Substitutions in a minibinder against a Sphingomonas PilZ domain-containing protein

The target was a PilZ domain-containing protein from Sphingomonas.

Target sequence: MSVRFQEPRLATELPAAMILDEGAPIEAALVNFSRHGFRLHVEGRYQAGETFRLEVAGWPRLVGRVIWSDKGRIGCLFDEPPSGKVFTAMCASATGFDRAAF

Starting binder sequence: SEEEREELEEELERVQQDIAMLIIVIEMLEEPLREAQEKVKNEGGTMSKEELKEEKDLIKLDKKVLKKFYKWLKKYRKREKELKEELA

The predicted pose of the binder on its target:
């Protein structure tokens, strides 16, 4: 049986800041997240493998890693998966499900 | 019409996918709720006032978030039932 083991992706529409090493905060929009990853809309081009701090109001600080960057969007993984407590806080912000792949 | 039936079948598939995702997320939220409740029960007497308040606030938030997801699940299951009846 071909079963798609895709973790749920939750839609958001939240302002976010992407903070690269020693850089000023870059304005972004957090558009969805899952247990292991998230997507930002942000101007600029970023290299796969770059790490950054993700800041969203009401969330603890998180660290992300760029997996891909394309046309004002980046796909990211969390450096460490959020704890259950952190994931609960993130889910409070969810507005729905995003059926697109990670 | 055939086009109308195809649209209903596509909606049913999307609703069923959302139900499956909802169930997974609900389980992910229920686990930290149980853990926080057990911690207060077993360790509450040795926690500072600040620590106890933090755990109780987490329990309250988790319950509120779960209520949101339970409402979504109920809505999606109602829609699933309606679509199945229309397609029967």
């Amino acid at each position: 049986m071909s079963v798609r083991f895709q973790e749920p992706r939750l839609a958001t529409e939240l302002p976010a800041a992407m903070i690269l090493d020693e850089g000023a905060p870059i304005e972004a929009a957090l558009v969805n997240f899952s247990r292991h990853g998230f997507r930002l809309h942000v101007e600029g081009r970023y290299q796969a493998g770059e790490t950054f701090r993700l800041e969203v109001a009401g969330w603890p600080r998180l660290v992300g890693r760029v997996i891909w960057s394309d046309k004002g969007r980046i796909g990211c993984l969390f450096d460490e998966p959020p704890s259950g407590k952190v994931f609960t806080a993130m889910c409070a912000s969810a507005t729905g499900f995003d059926r697109a792949a990670f | 019409s055939e086009e109308e039936r195809e649209e209903l079948e596509e909606e049913l598939e999307r609703v069923q996918q959302d139900i499956a995702m909802l169930i997974i997320v609900i389980e992910m939220l229920e686990e930290p709720l149980r853990e926080a409740q057990e911690k207060v029960k077993n360790e509450g007497g040795t926690m500072s006032k600040e620590e106890l308040k933090e755990e109780k606030d987490l329990i309250k938030l988790d319950k509120k978030v779960l209520k949101k997801f339970y409402k979504w699940l109920k809505k999606y299951r109602k829609r699933e039932k309606e679509l199945k009846e229309e397609l029967a």

All structures and effects on binding described here were computed predictions, not measurements.

Design 1. P32A and D62Y were made together in the starting binder, the first incumbent. P32, in binder helix 1, had rested against target G84, while D62, in helix 2, had touched and hydrogen-bonded to target T88. The variant's predicted affinity was lower than the incumbent's, and both substitutions were dropped. A32 made no lasting contact, and Y62 lay against T88 without the hydrogen bond. Binder V65 gained contact with T88, while binder L29 lost target C91. The smaller side chain at position 32 may have left G84 uncovered, but the two effects could not be separated.

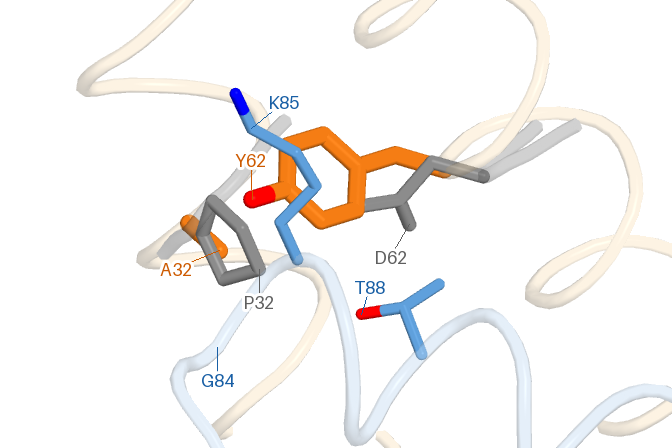
D62Y and P32A, with old side chains in gray, new ones in orange, and target G84, K85 and T88 in blue. The close-ups each come from a single predicted structure, whose polar contacts are dashed; the discussion ignores those that don't recur across predictions.

Design 2. W72K replaced a helix 2 tryptophan that had lain along target loop residues A94, T95, G96 and F97. The substitution was predicted to impair binding severely and was discarded. The binder could no longer be placed reliably on the target, so no new contacts could be assigned. A flexible, charged lysine presumably could not replace the broad, flat surface that the indole had offered this loop.

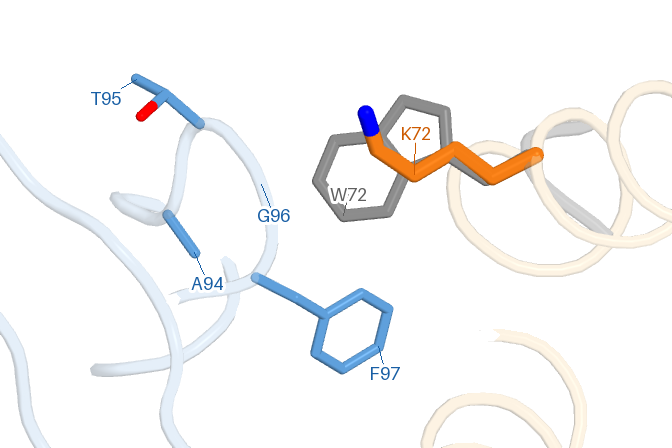
W72K with target A94, T95, G96 and F97.

Design 3. L58F changed a helix 2 leucine that had touched target K85. Modelling indicated a stronger interface, and this design became the incumbent. F58 kept the K85 contact and also reached T88, about one turn further along the target helix. The larger ring probably helped by spanning the nonpolar parts of both side chains.

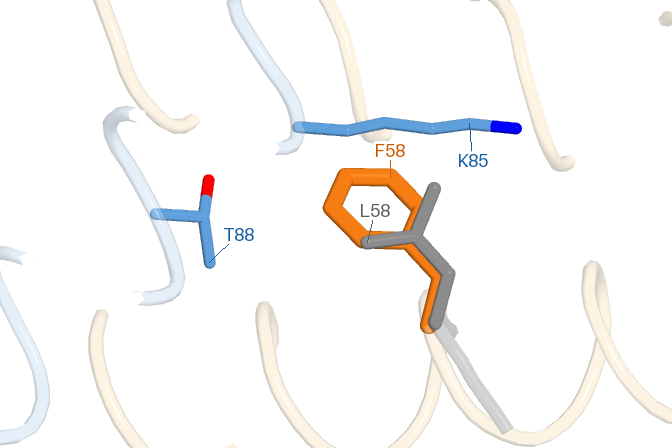
L58F with target K85 and T88.

Design 4. R14F replaced a helix 1 arginine that had no persistent target contact in the incumbent. Computed affinity was roughly maintained, and the substitution was not adopted. F14 lay against target R99. Aromatic rings can pair favorably with arginine, but this contact apparently added little.

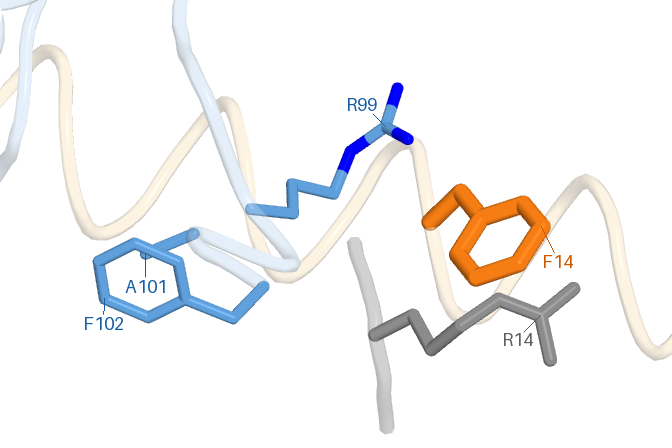
R14F with target R99, A101 and F102.

Design 5. F58E and K68Q were combined in helix 2. F58 had covered target K85 and T88, and K68 had hydrogen-bonded to the backbone of target C91, A92 and A94. Under these substitutions, predicted affinity fell sharply, and the incumbent was retained. E58 touched K85 and formed a salt bridge with it, but Q68 made no stable contact. Binder E55 lost its own salt bridge to K85, and T88 lost both its contact with binder L61 and its hydrogen bond to binder D62. Removing a lysine suited to the exposed carbonyls at the end of the target helix was plausibly costly, although neither substitution was tested alone.

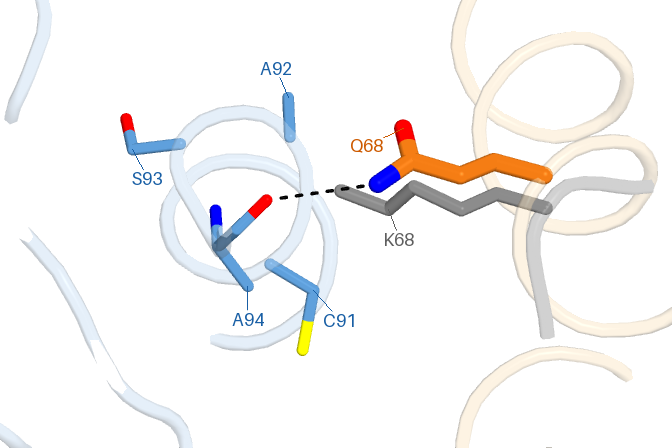
K68Q with target C91, A92, S93 and A94.

Design 6. V25F enlarged a helix 1 valine that had sat against target P8. The variant's modelled affinity was lower than the incumbent's, so valine stayed. F25 touched target P8, R9, L10, F87 and F97, and binder Y76 gained contact with F97. These additional contacts did not explain the decline; the ring may have crowded a space better suited to a compact side chain.

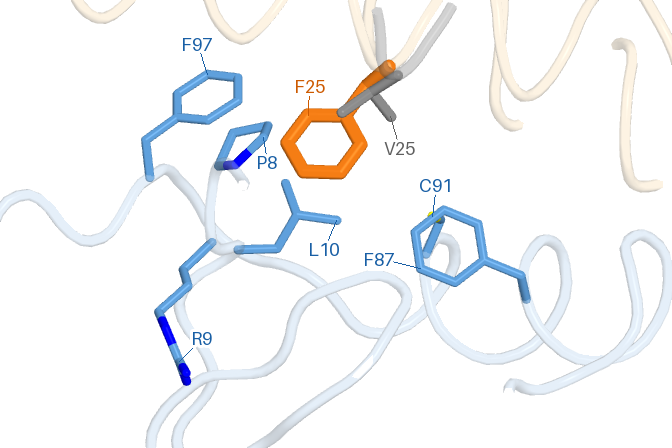
V25F with target P8, R9, L10, F87, C91 and F97.

Design 7. Q17R placed a positive charge in helix 1, where the glutamine had not consistently touched the target. It was predicted to make little difference to binding and was not carried forward. R17 likewise found no regular partner, which probably accounted for the neutral result.

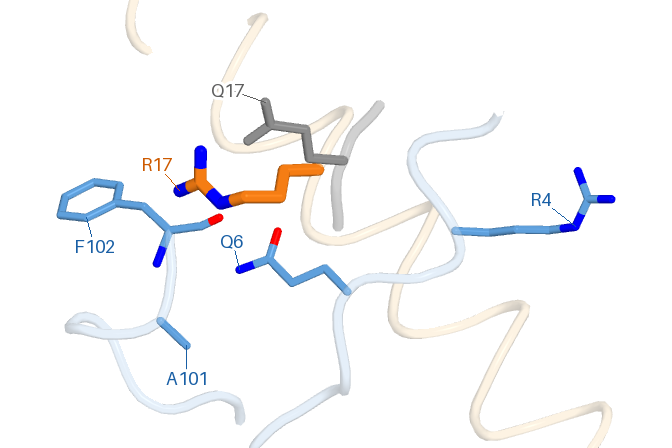
Q17R with target R4, Q6, A101 and F102.

Design 8. W72F put a smaller aromatic ring in place of the tryptophan, which contacted target T95 and G96 in the incumbent. The model indicated a weaker interface, and tryptophan was kept. F72 reached only T95. Together with W72K, this suggested that the loop favored the full breadth of the indole, and that aromatic character alone was not enough.

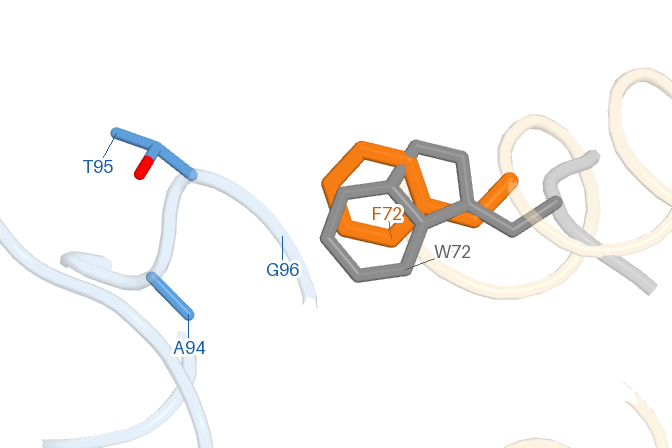
W72F with target A94, T95 and G96.

Design 9. F58Y added a hydroxyl group to the binder ring that lay across target K85 and T88. Predicted affinity was essentially maintained, and the incumbent kept F58. Y58 touched the same residues, suggesting that the shared ring supplied the useful packing and that the hydroxyl was merely tolerated.

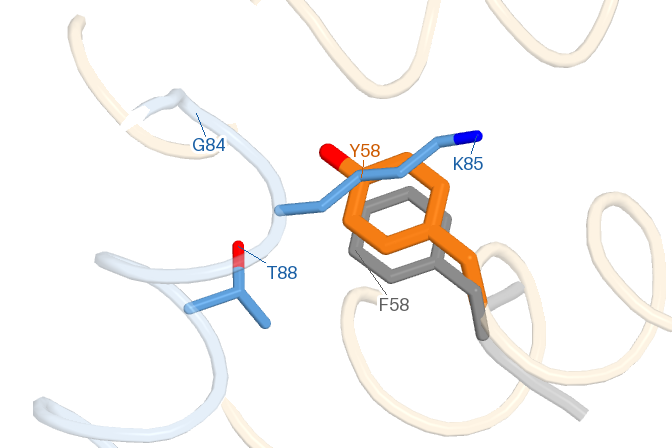
F58Y with target G84, K85 and T88.

Design 10. E55W and V65E were introduced together in helix 2. E55 had formed a salt bridge with target K85, and V65 had nestled against target C91 and A92. With this pair, computed affinity dropped steeply, and neither substitution was retained. No dependable binding arrangement emerged. Forcing a carboxylate against a nonpolar patch was a plausible cause, but the lost salt bridge or the bulk of W55 could also have contributed.

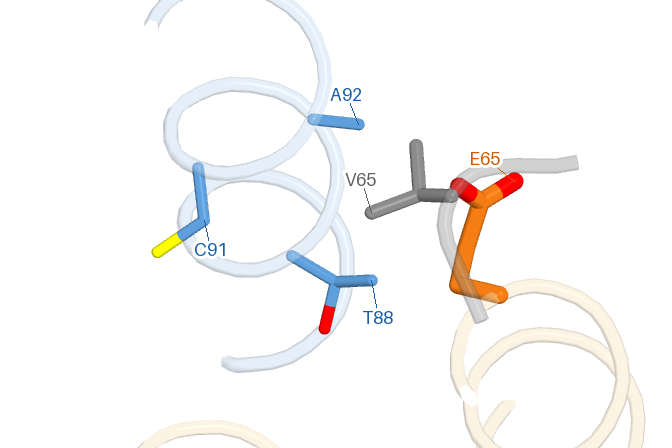
V65E with target T88, C91 and A92.

Design 11. F69P replaced a helix 2 phenylalanine that had contacted target L10 and C91. The variant's expected affinity was far below the incumbent's, and it was set aside. P69 did not engage the target, and neighboring binder K68 lost its hydrogen bonds to the backbone of target C91, A92 and A94. Proline lacks the amide hydrogen needed within a helix, so it probably distorted this segment as well as removing the ring's hydrophobic packing.

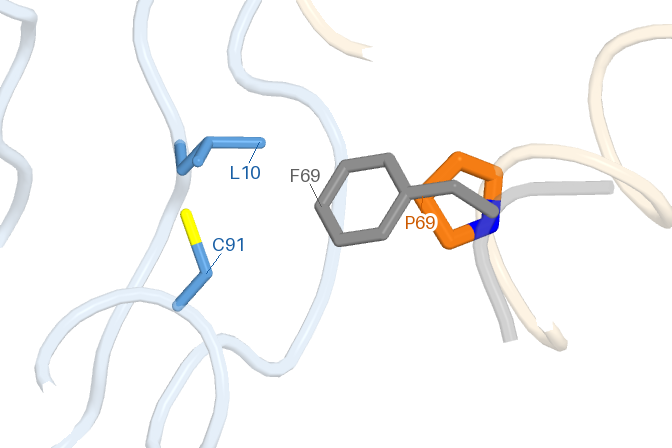
F69P with target L10 and C91.

Design 12. L61F enlarged a helix 2 leucine that had rested on target T88. It was predicted to leave binding about the same, and leucine remained. F61 extended over target T88, A89 and A92. The site seemed to have room for either hydrophobic side chain without rewarding the extra bulk.

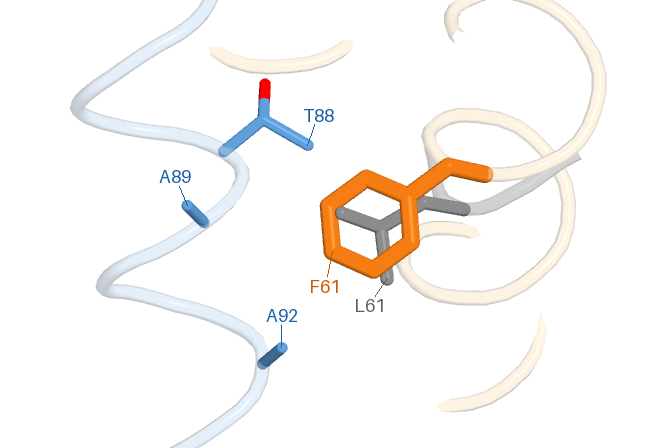
L61F with target T88, A89 and A92.

Design 13. R14H changed the helix 1 arginine, which still had no consistent partner on the target. The modelled interface was about as strong as before, and the incumbent stood. H14 touched target R99, as F14 had. The similar results for arginine, phenylalanine and histidine suggested that this position contributed little.

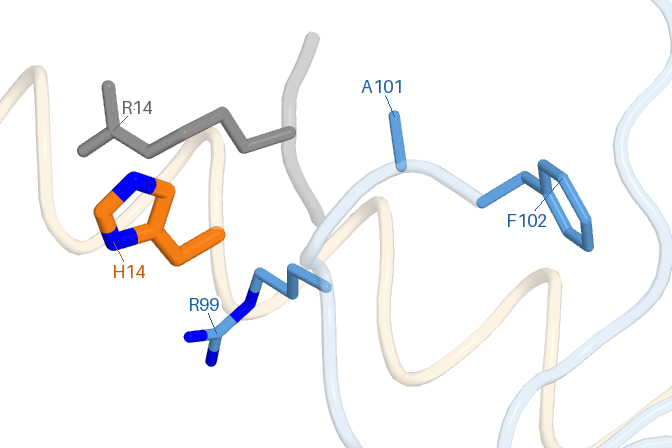
R14H with target R99, A101 and F102.

Design 14. P32F and D62N were made together. Binder P32 had touched target G84, and binder D62 had contacted and hydrogen-bonded to target T88. Predicted affinity improved, and both substitutions joined L58F in the new incumbent. F32 lay on G84, and N62 stayed against T88 without the hydrogen bond. Binder E54 gained a salt bridge to target K85, while binder L29 lost target C91. A ring may have covered the backbone exposed at glycine more fully, and removing proline may have regularized helix 1, but neither substitution could be credited alone. Design 1 had also removed the proline and the hydrogen bond, so the opposite outcomes probably reflected the incoming side chains.

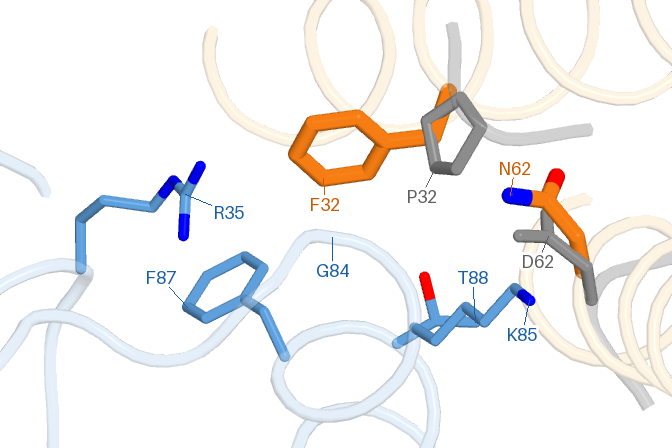
P32F and D62N with target R35, G84, K85, F87 and T88.

Design 15. E55H replaced the helix 2 glutamate that had been paired with target K85. Under this substitution, computed affinity held roughly steady, and E55 was kept. H55 made no sustained contact, and binder E54 also lost its salt bridge to K85. These charge pairs seemed dispensable, perhaps because surrounding water weakened them.

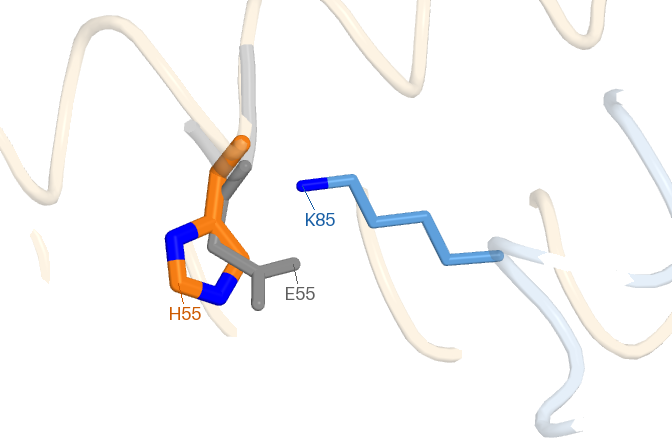
E55H with target K85.

Design 16. M21D put a short acidic side chain in place of a helix 1 methionine that had touched target P8 and F97. The variant's predicted affinity was higher than the incumbent's, and the substitution was adopted. D21 preserved both contacts and added a salt bridge with target R99, while binder R14 no longer sat close to that like charge. Better charge matching around R99, which also paired with binder D18, was the likely reason.

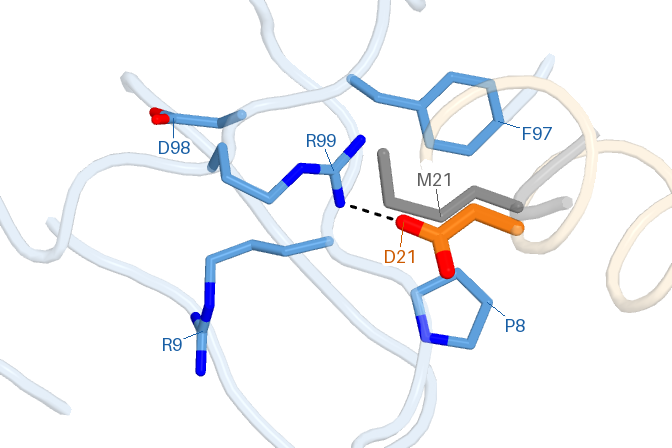
M21D with target P8, R9, F97, D98 and R99.

Design 16 was the best overall, carrying M21D, P32F, L58F and D62N. Its predicted binding was far better than that of the starting binder, and its interface was modelled with confidence.

Final binder sequence: SEEEREELEEELERVQQDIADLIIVIEMLEEFLREAQEKVKNEGGTMSKEELKEEKDFIKLNKKVLKKFYKWLKKYRKREKELKEELA

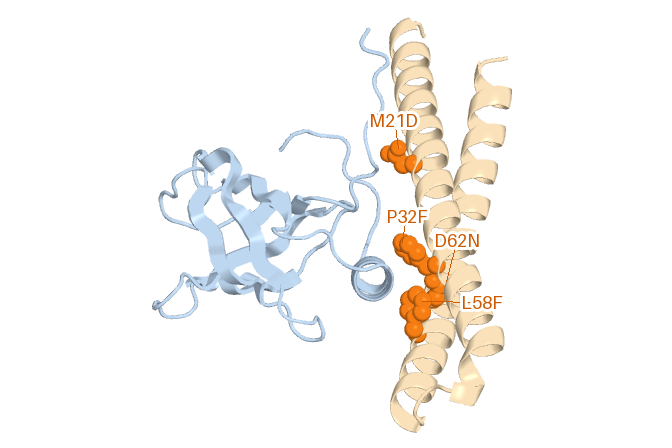
The final complex, with the target in pale blue, the binder in pale orange, and side chains that differ from the start as orange spheres.

Overall, the predictions favored a binder that covered the target helix around G84 to A92 and followed the loop beyond it. In binder helix 2, they favored phenylalanine or tyrosine at position 58, over target K85 and T88, and tryptophan at 72, along target A94 to F97. They also supported keeping a small nonpolar residue at binder position 65, a backbone-binding lysine at 68 and phenylalanine at 69, although that evidence came only from paired substitutions or from proline. In helix 1, they favored aspartate at 21, joining binder D18 opposite target R99, and a compact valine at 25 against target P8. Binder F32 and N62 were favored as a pair, facing target G84 and T88.

Single substitutions at binder positions 14, 17, 55 and 61 made little predicted difference, even when they added contacts. The predictions argued against a smaller or charged residue at 72, a bulky ring at 25 and proline at 69, and against the combinations P32A with D62Y, F58E with K68Q, and E55W with V65E.